Refining an antibody Fv against a bacterial DUF5615 protein

A tryptophan on a short strand marks this site on a bacterial DUF5615 domain-containing protein. Around it lie a helix bearing two arginines and a glycine-rich turn flanked by glutamates. All structures here are computed, and each design is judged by a predicted score for its interface, with no affinity measured.

Target sequence: MQFLLDSCISSFAVRDLRSANYNALWIPEGGEDPGDEVIMRRALDENLILVTADKDFGELIFIYNKPHPAIIRLVDIPAKDQGKILLRLIEKHKDILEKKVIITVDRYRVRIRINE

Starting Fv: VH: EVQLQQSGPELVQPGASVKISCKTSGYTFTYFAIHWVKQSHGKSLEWIGGIYTSTGKTSYKQSFKDKATLTVDKSSSTAYMELNSLTSEDSAVYYCATIAFQYWGQGTLVTVSA VL: DILLTQSPAILSVSPGERVSFSCRASQSVENILHWFQQRINGSPRLLIEYTDLLQSGIPSRFSGSGSGTDFTLTINSVESEDIADYYCQQSGSFLTTFGSGTKLEIK

Computed backbone of the complex, before any changes:
Amino acid sequence: MQFLLDSCISSFAVRDLRSANYNALWIPEGGEDPGDEVIMRRALDENLILVTADKDFGELIFIYNKPHPAIIRLVDIPAKDQGKILLRLIEKHKDILEKKVIITVDRYRVRIRINE
Amino acid sequence: EVQLQQSGPELVQPGASVKISCKTSGYTFTYFAIHWVKQSHGKSLEWIGGIYTSTGKTSYKQSFKDKATLTVDKSSSTAYMELNSLTSEDSAVYYCATIAFQYWGQGTLVTVSA
Amino acid sequence: DILLTQSPAILSVSPGERVSFSCRASQSVENILHWFQQRINGSPRLLIEYTDLLQSGIPSRFSGSGSGTDFTLTINSVESEDIADYYCQQSGSFLTTFGSGTKLEIK
């Protein structure tokens, strides 16, 4: 299980995931942000779970019915809490993260959508 | 295995230019920037600049903007640094590094003779 | 630019002693502070990422701590192979910078 973290995800989340022995790739470490379409293609082709804080990301997928990777969206989560929430979410939902799922997490709840 | 192989030592005269190569293997070249670092004898590490291998876009420390030029050749997975108008102050070991400084080349000694 | 100041410039200790290297940033770098080792005639080697994340293959006697502007690298029990120069590095702001370095000597 490997993760691709976009530029909106904090360096604290990178540290927390790697400390828990997850393979986490962080876009800012690799170079210039190539844009959402390129990031989604990479995550899909390499079977990576995309982690983003972009509120509008999931809406573009559903409106245009595009192929997508498994996606975790963190909405309004403080930078220092992002990693901790991800680790709990992975532990609880490991089985469904192997599917093309969209998980949205905010301060109040976790929402799960499975596209089949 | 990730490897960065730099070109060999250079002995040059003041006023000349030199071009150092950094050939990479073992990873996807276009996914990671290449950074260049200077180390004068007995002195600390000094970041020169970096190049985004996918676009060729560069970023330089201000003091090196008129000294160094960074380029890449995607087809050979090779990065280059050219140093111009060499003086004795440019005598140093020069390193390339990639994947957030996890992997470094072996260094290239540049000696500017008086 | 963010200035990284390492102190002292030279640490001279006996084998088995605990040693600490200090790195101070001129402004906050959050946790984006990394540590490197450079043995004589060698390339720099990444020891610790993001303040305290020990890299694979690095002995557990190495550890990092700190936050914001004040960071510490610690060797719990110094061994002769630890003779090297040690550098901190930040990449949390515009341009990456290296600290001035601390040389570790064994008495």

Antibody residues carry H: for the heavy chain or L: for the light chain, and residues without a prefix belong to the target. Numbering runs sequentially along each chain rather than following an antibody scheme.

In the starting model, the light chain covers the helix from S11 to S19 and reaches W26, while the heavy chain meets the stretch from E29 to E32, along with R42 and E46. Each design is built on the current lead, initially this Fv, and compared with it.

The first design combines L:I32L in CDR-L1 with L:Y50G in CDR-L2 and ranks far worse. In the lead, L:I32 rests against S11, while L:Y50 lies across S11, V14, R15 and W26 and hydrogen bonds to E29. The variant cannot be placed reliably on the target. Removing that whole aromatic side chain is the likelier cause, though the two mutations are not separated.

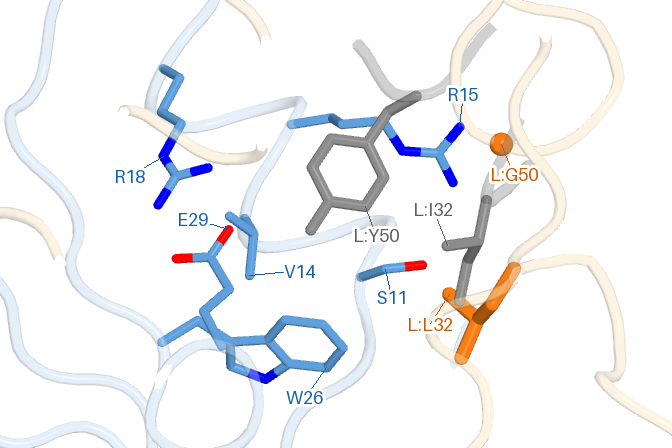
L:Y50G and L:I32L near S11, V14, R15, W26 and E29, with old side chains gray, new ones orange and target residues blue. Each close-up shows one of several predicted models, with close polar atoms joined by dashes; only those that persist from model to model count as bonds in the text.

Pairing L:E30K with L:L53F is computed to be strongly unfavorable. The original glutamate leans on F12 and the leucine on S19, at opposite ends of the helix. One mutation reverses a charge and the other adds a rigid ring, but with no trustworthy model of the complex, neither can be singled out.

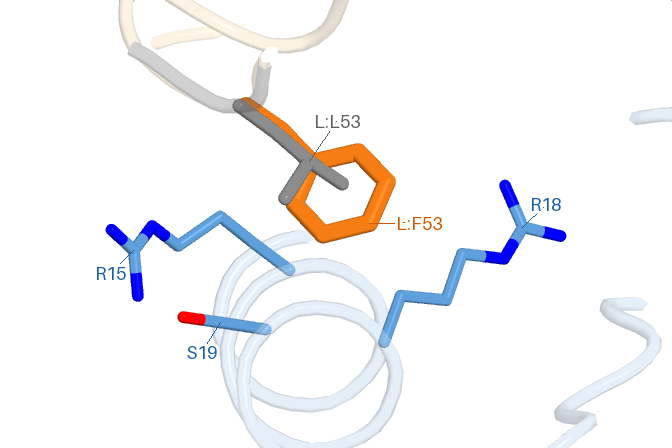
L:L53F beside R15, R18 and S19, with the variant overlaid on the earlier pose.

L:I32R alone is superior by the score. Isoleucine touches only S11, whereas arginine keeps that contact and extends to W26. Arginine can lie against an aromatic ring through both its aliphatic stem and its flat guanidinium group, so the added reach plausibly explains the gain. This design becomes the current lead.

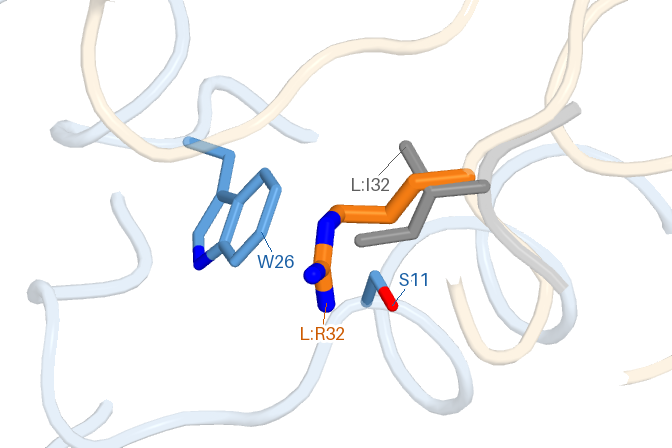
L:I32R with S11 and W26.

Next come H:Y52F in CDR-H2 and the framework mutation L:E49R, which together rank much worse and yield no dependable binding mode. H:Y52 normally sits against G31 and E32, and phenylalanine removes only its hydroxyl. L:E49 forms a salt bridge with R18, although it also lies near the like-charged E29. Turning that bridge into a meeting of two arginines seems the more disruptive change.

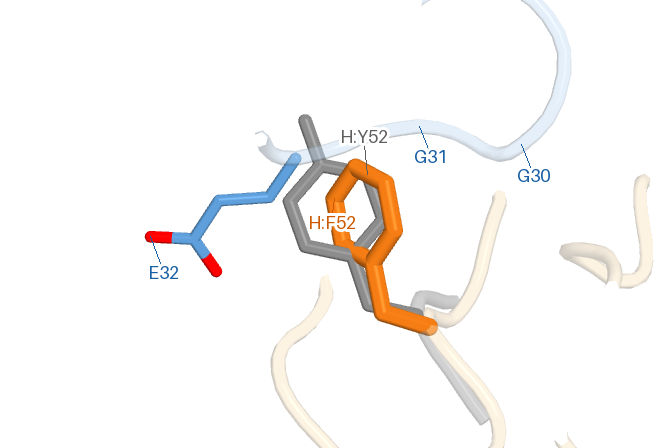
H:Y52F near G30, G31 and E32, superimposed on the earlier pose.

A design with H:T28I and L:Y50H is inferior by the score. In CDR-H1, the threonine has no consistent partner, and isoleucine only grazes E46. Histidine at L:50 retains R15 but gives up S11, V14, W26 and the hydrogen bond to E29, suggesting that the smaller ring cannot span this surface. The backbone hydrogen bond between H:A33 and G30 also disappears.

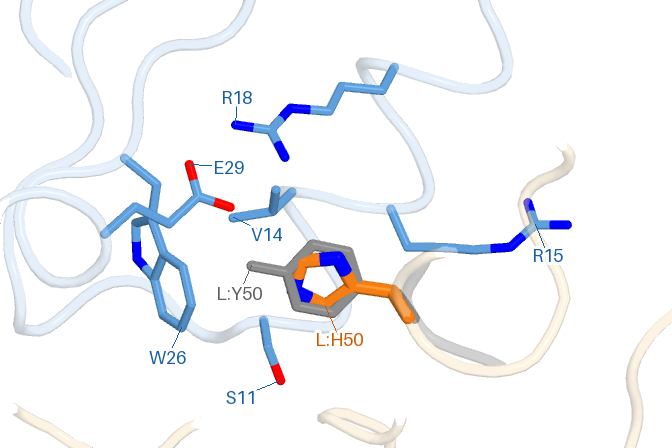
L:Y50H among S11, V14, R15, R18, W26 and E29.

L:Y50E, made by itself, ranks far below the lead, and no convincing complex is predicted. Glutamate might seem a match for R15, but it replaces a broad ring with a negative charge where tyrosine meets E29. With the glycine and histidine variants, this suggests that the position needs both a large surface and a hydroxyl within reach of E29.

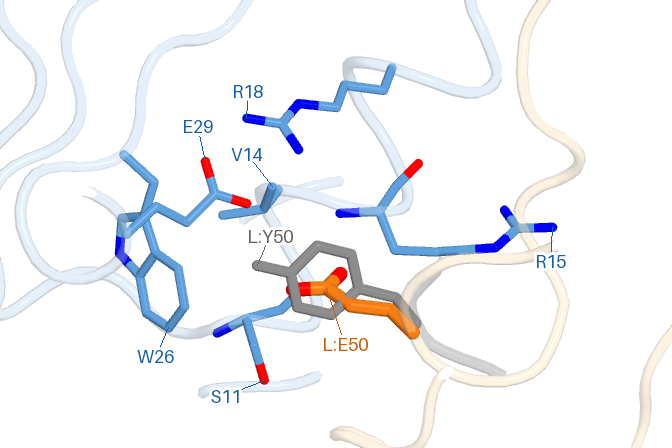
L:Y50E laid onto the earlier pose, with S11, V14, R15, W26 and E29.

The single mutation L:D52K is computed to be highly unfavorable. This CDR-L2 aspartate forms a salt bridge with R15, and the lysine variant has no reliable pose. The simplest reading is that an attraction has become a repulsion.

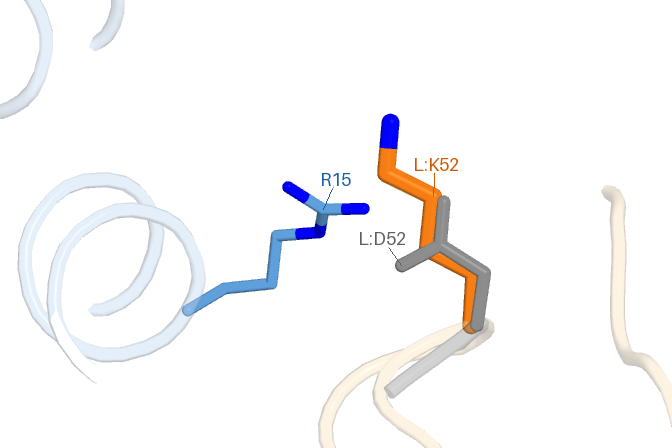
L:D52K opposite R15, shown on the earlier pose.

Combining L:N31L with L:D52E also ranks far worse, again without a credible placement. The asparagine in CDR-L1 hydrogen bonds to S11, including its backbone, and nestles against S11 and F12. A leucine side chain cannot make such bonds. Glutamate preserves the charge facing R15 but is longer than aspartate, and this pairing leaves open whether that is tolerated.

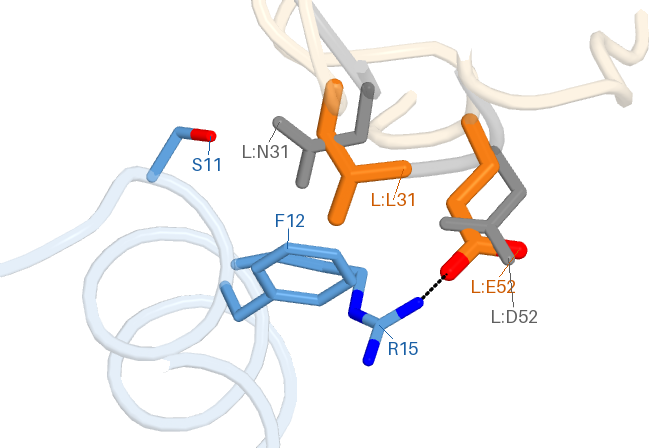
L:N31L and L:D52E with S11, F12 and R15.

H:T55S together with H:Q102R ranks better. In CDR-H2, threonine only brushes E32, while serine hydrogen bonds to it. In CDR-H3, glutamine has no stable contact, while arginine forms a salt bridge with E29. These gains come with a positive charge near R18 and the loss of the salt bridge from H:K57 to E32. The balance appears to favor the new polar contacts, and both mutations enter the current lead.

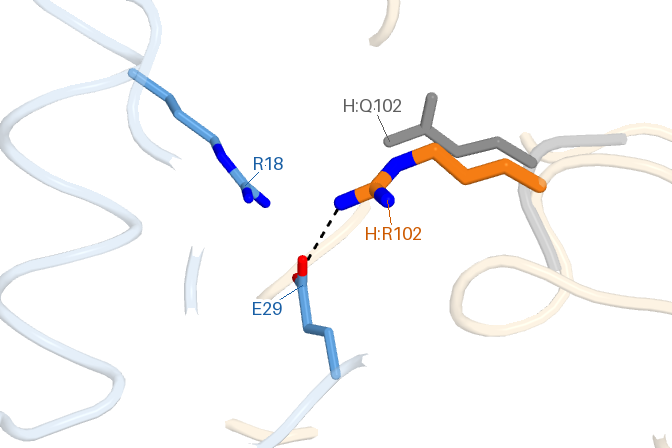
H:Q102R with R18 and E29.

On this background, L:L53Y is computed to be unfavorable. Tyrosine touches R18 and S19 just as leucine does, so its extra size brings no new partner. Meanwhile, L:R32 loses contact with W26, which hints that the larger ring shifts how the light chain sits.

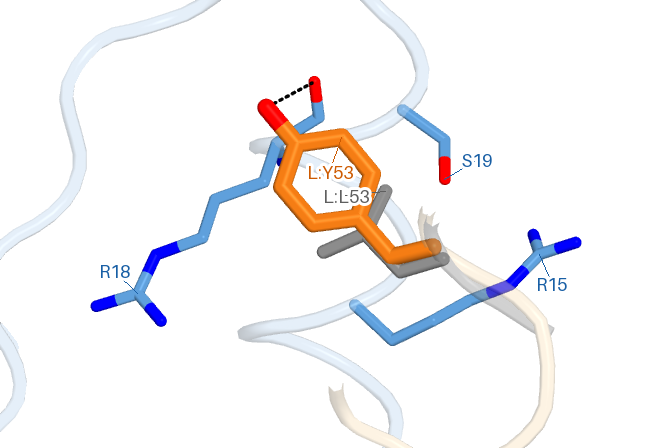
L:L53Y next to R15, R18 and S19.

The next design carries H:R102Q and L:R32I, restoring two starting residues, and is greatly inferior by the score. The salt bridge to E29 and the contact with W26 both go, as does the hydrogen bond from L:N31 to the S11 backbone. Relief from the like charge near R18 evidently does not compensate. The result supports the two arginines as a pair without dividing the credit.

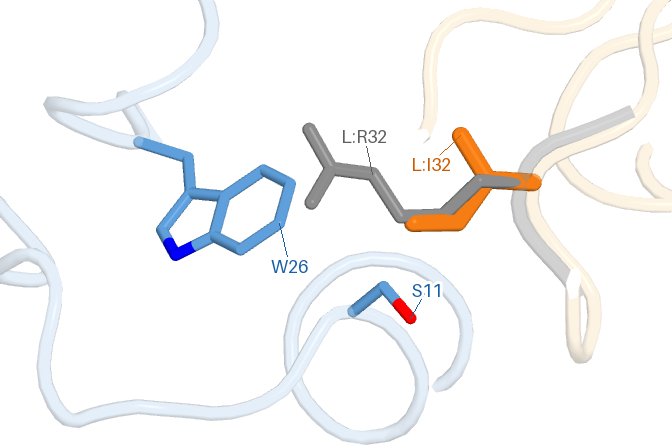
L:R32I with S11 and W26.

H:F32Y with H:R102K is superior by the score. Phenylalanine in CDR-H1 contacts G30, and tyrosine adds E29, a polar neighbor suited to a hydroxyl-bearing ring. Lysine at H:102 remains near R18 and no longer bridges to E29, so its contacts do not explain the gain. The tyrosine is a reasonable candidate, but it is not tested alone. Both mutations are carried into the current lead.

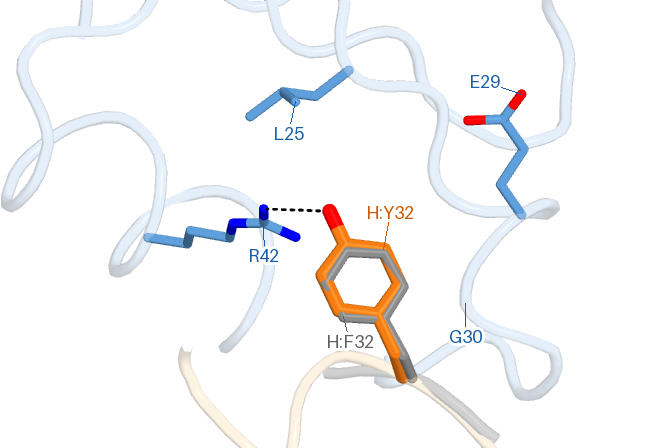
H:F32Y near L25, E29, G30 and R42.

With L:N31K, the design ranks much worse. Lysine keeps a backbone hydrogen bond with S11 and still touches F12, but the rest of asparagine's bonding and packing with S11 is lost. H:Y32 also parts from E29. As the leucine variant hinted, a short amide seems to fit here in a way that other side chains do not.

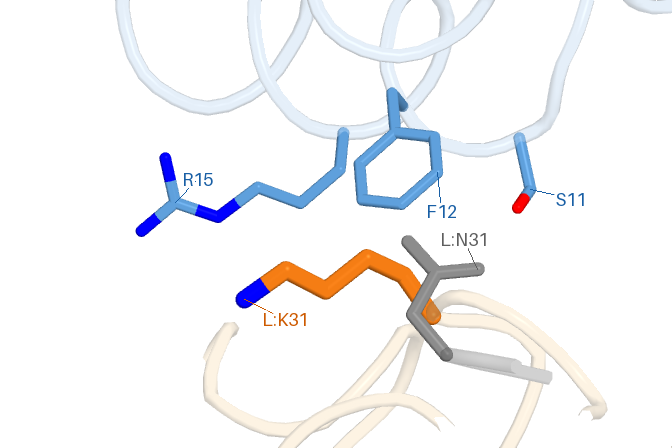
L:N31K with S11, F12 and R15.

H:A33S plus H:Y52L leaves the ranking essentially unchanged. Serine keeps the hydrogen bond to G30, as expected for a bond between backbones, and leucine covers G31 and E32 in place of tyrosine. Although H:Y32 loses E29 and H:S55 loses its bond to E32, the pair is tolerated, suggesting that H:52 need not be aromatic. The current lead stays in place.

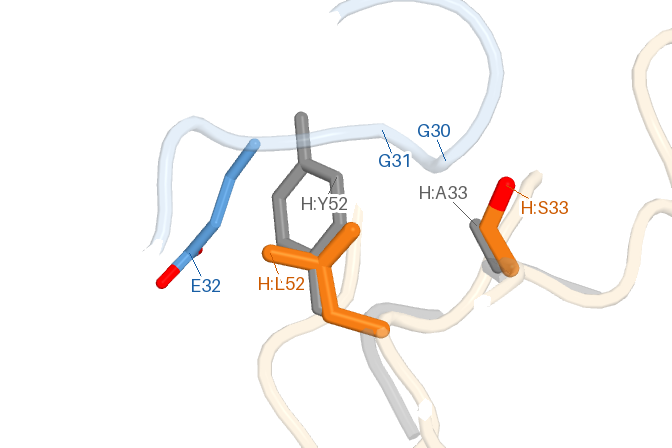
H:Y52L and H:A33S along G30, G31 and E32.

L:R32G with L:L53F is computed to be very unfavorable. Glycine abandons both S11 and W26, while phenylalanine merely repeats leucine's contacts with R18 and S19. The bond from L:N31 to the S11 backbone and the contact of H:Y32 with E29 are lost too. The missing arginine probably matters, though the earlier tyrosine result suggests that a ring at L:53 also has a cost.

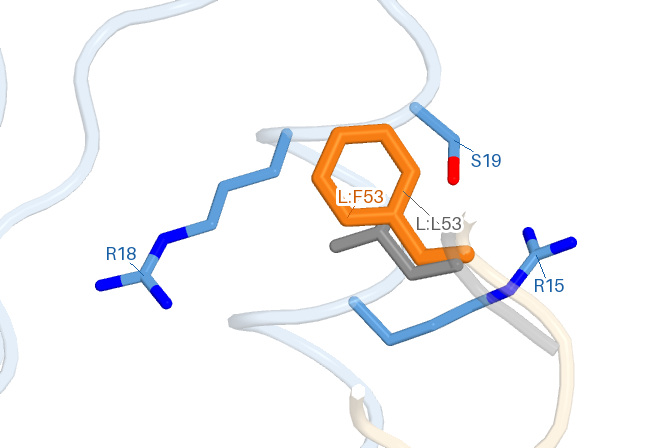
L:L53F with R15, R18 and S19.

The best design overall carries L:I32R, H:F32Y, H:T55S and H:Q102K. It ranks far better than the starting Fv, and its interface is predicted with confidence.

Final Fv: VH: EVQLQQSGPELVQPGASVKISCKTSGYTFTYYAIHWVKQSHGKSLEWIGGIYTSSGKTSYKQSFKDKATLTVDKSSSTAYMELNSLTSEDSAVYYCATIAFKYWGQGTLVTVSA VL: DILLTQSPAILSVSPGERVSFSCRASQSVENRLHWFQQRINGSPRLLIEYTDLLQSGIPSRFSGSGSGTDFTLTINSVESEDIADYYCQQSGSFLTTFGSGTKLEIK

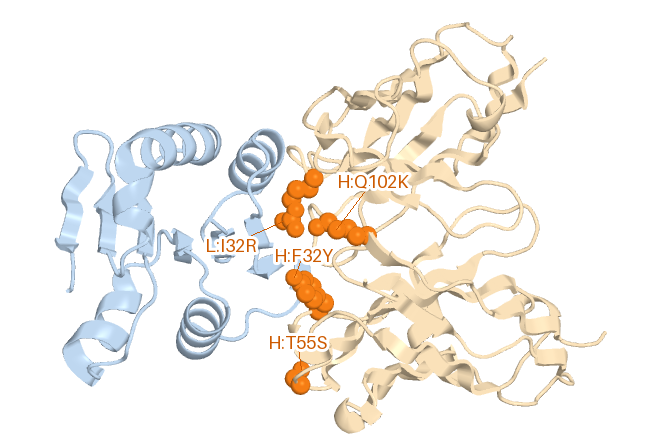
The final complex, with the target pale blue, the antibody pale orange and side chains that differ from the start as orange spheres.

For this target, the predictions favor a light chain closely fitted to the helix and W26. That means tyrosine at L:50 spanning S11, V14, R15, W26 and E29, asparagine at L:31 bonding to S11, and a long arginine at L:32 reaching W26. They favor aspartate at L:52 opposite R15 and, less certainly, glutamate at L:49 opposite R18. They disfavor positive charges at those two positions, smaller residues at L:50, lysine at L:31 and aromatic rings in place of leucine at L:53.

On the heavy chain, the favored arrangement follows the acidic turn, with tyrosine at H:32 against E29 and G30, the H:33 backbone bonded to G30, tyrosine or leucine at H:52 over G31 and E32, and serine at H:55 bonded to E32. H:Y31 meets R42 and E46 but is never varied. A basic residue at H:102 accompanies the better-ranked designs despite nearby R18, although that preference, like those at H:32 and H:55, rests on paired mutations.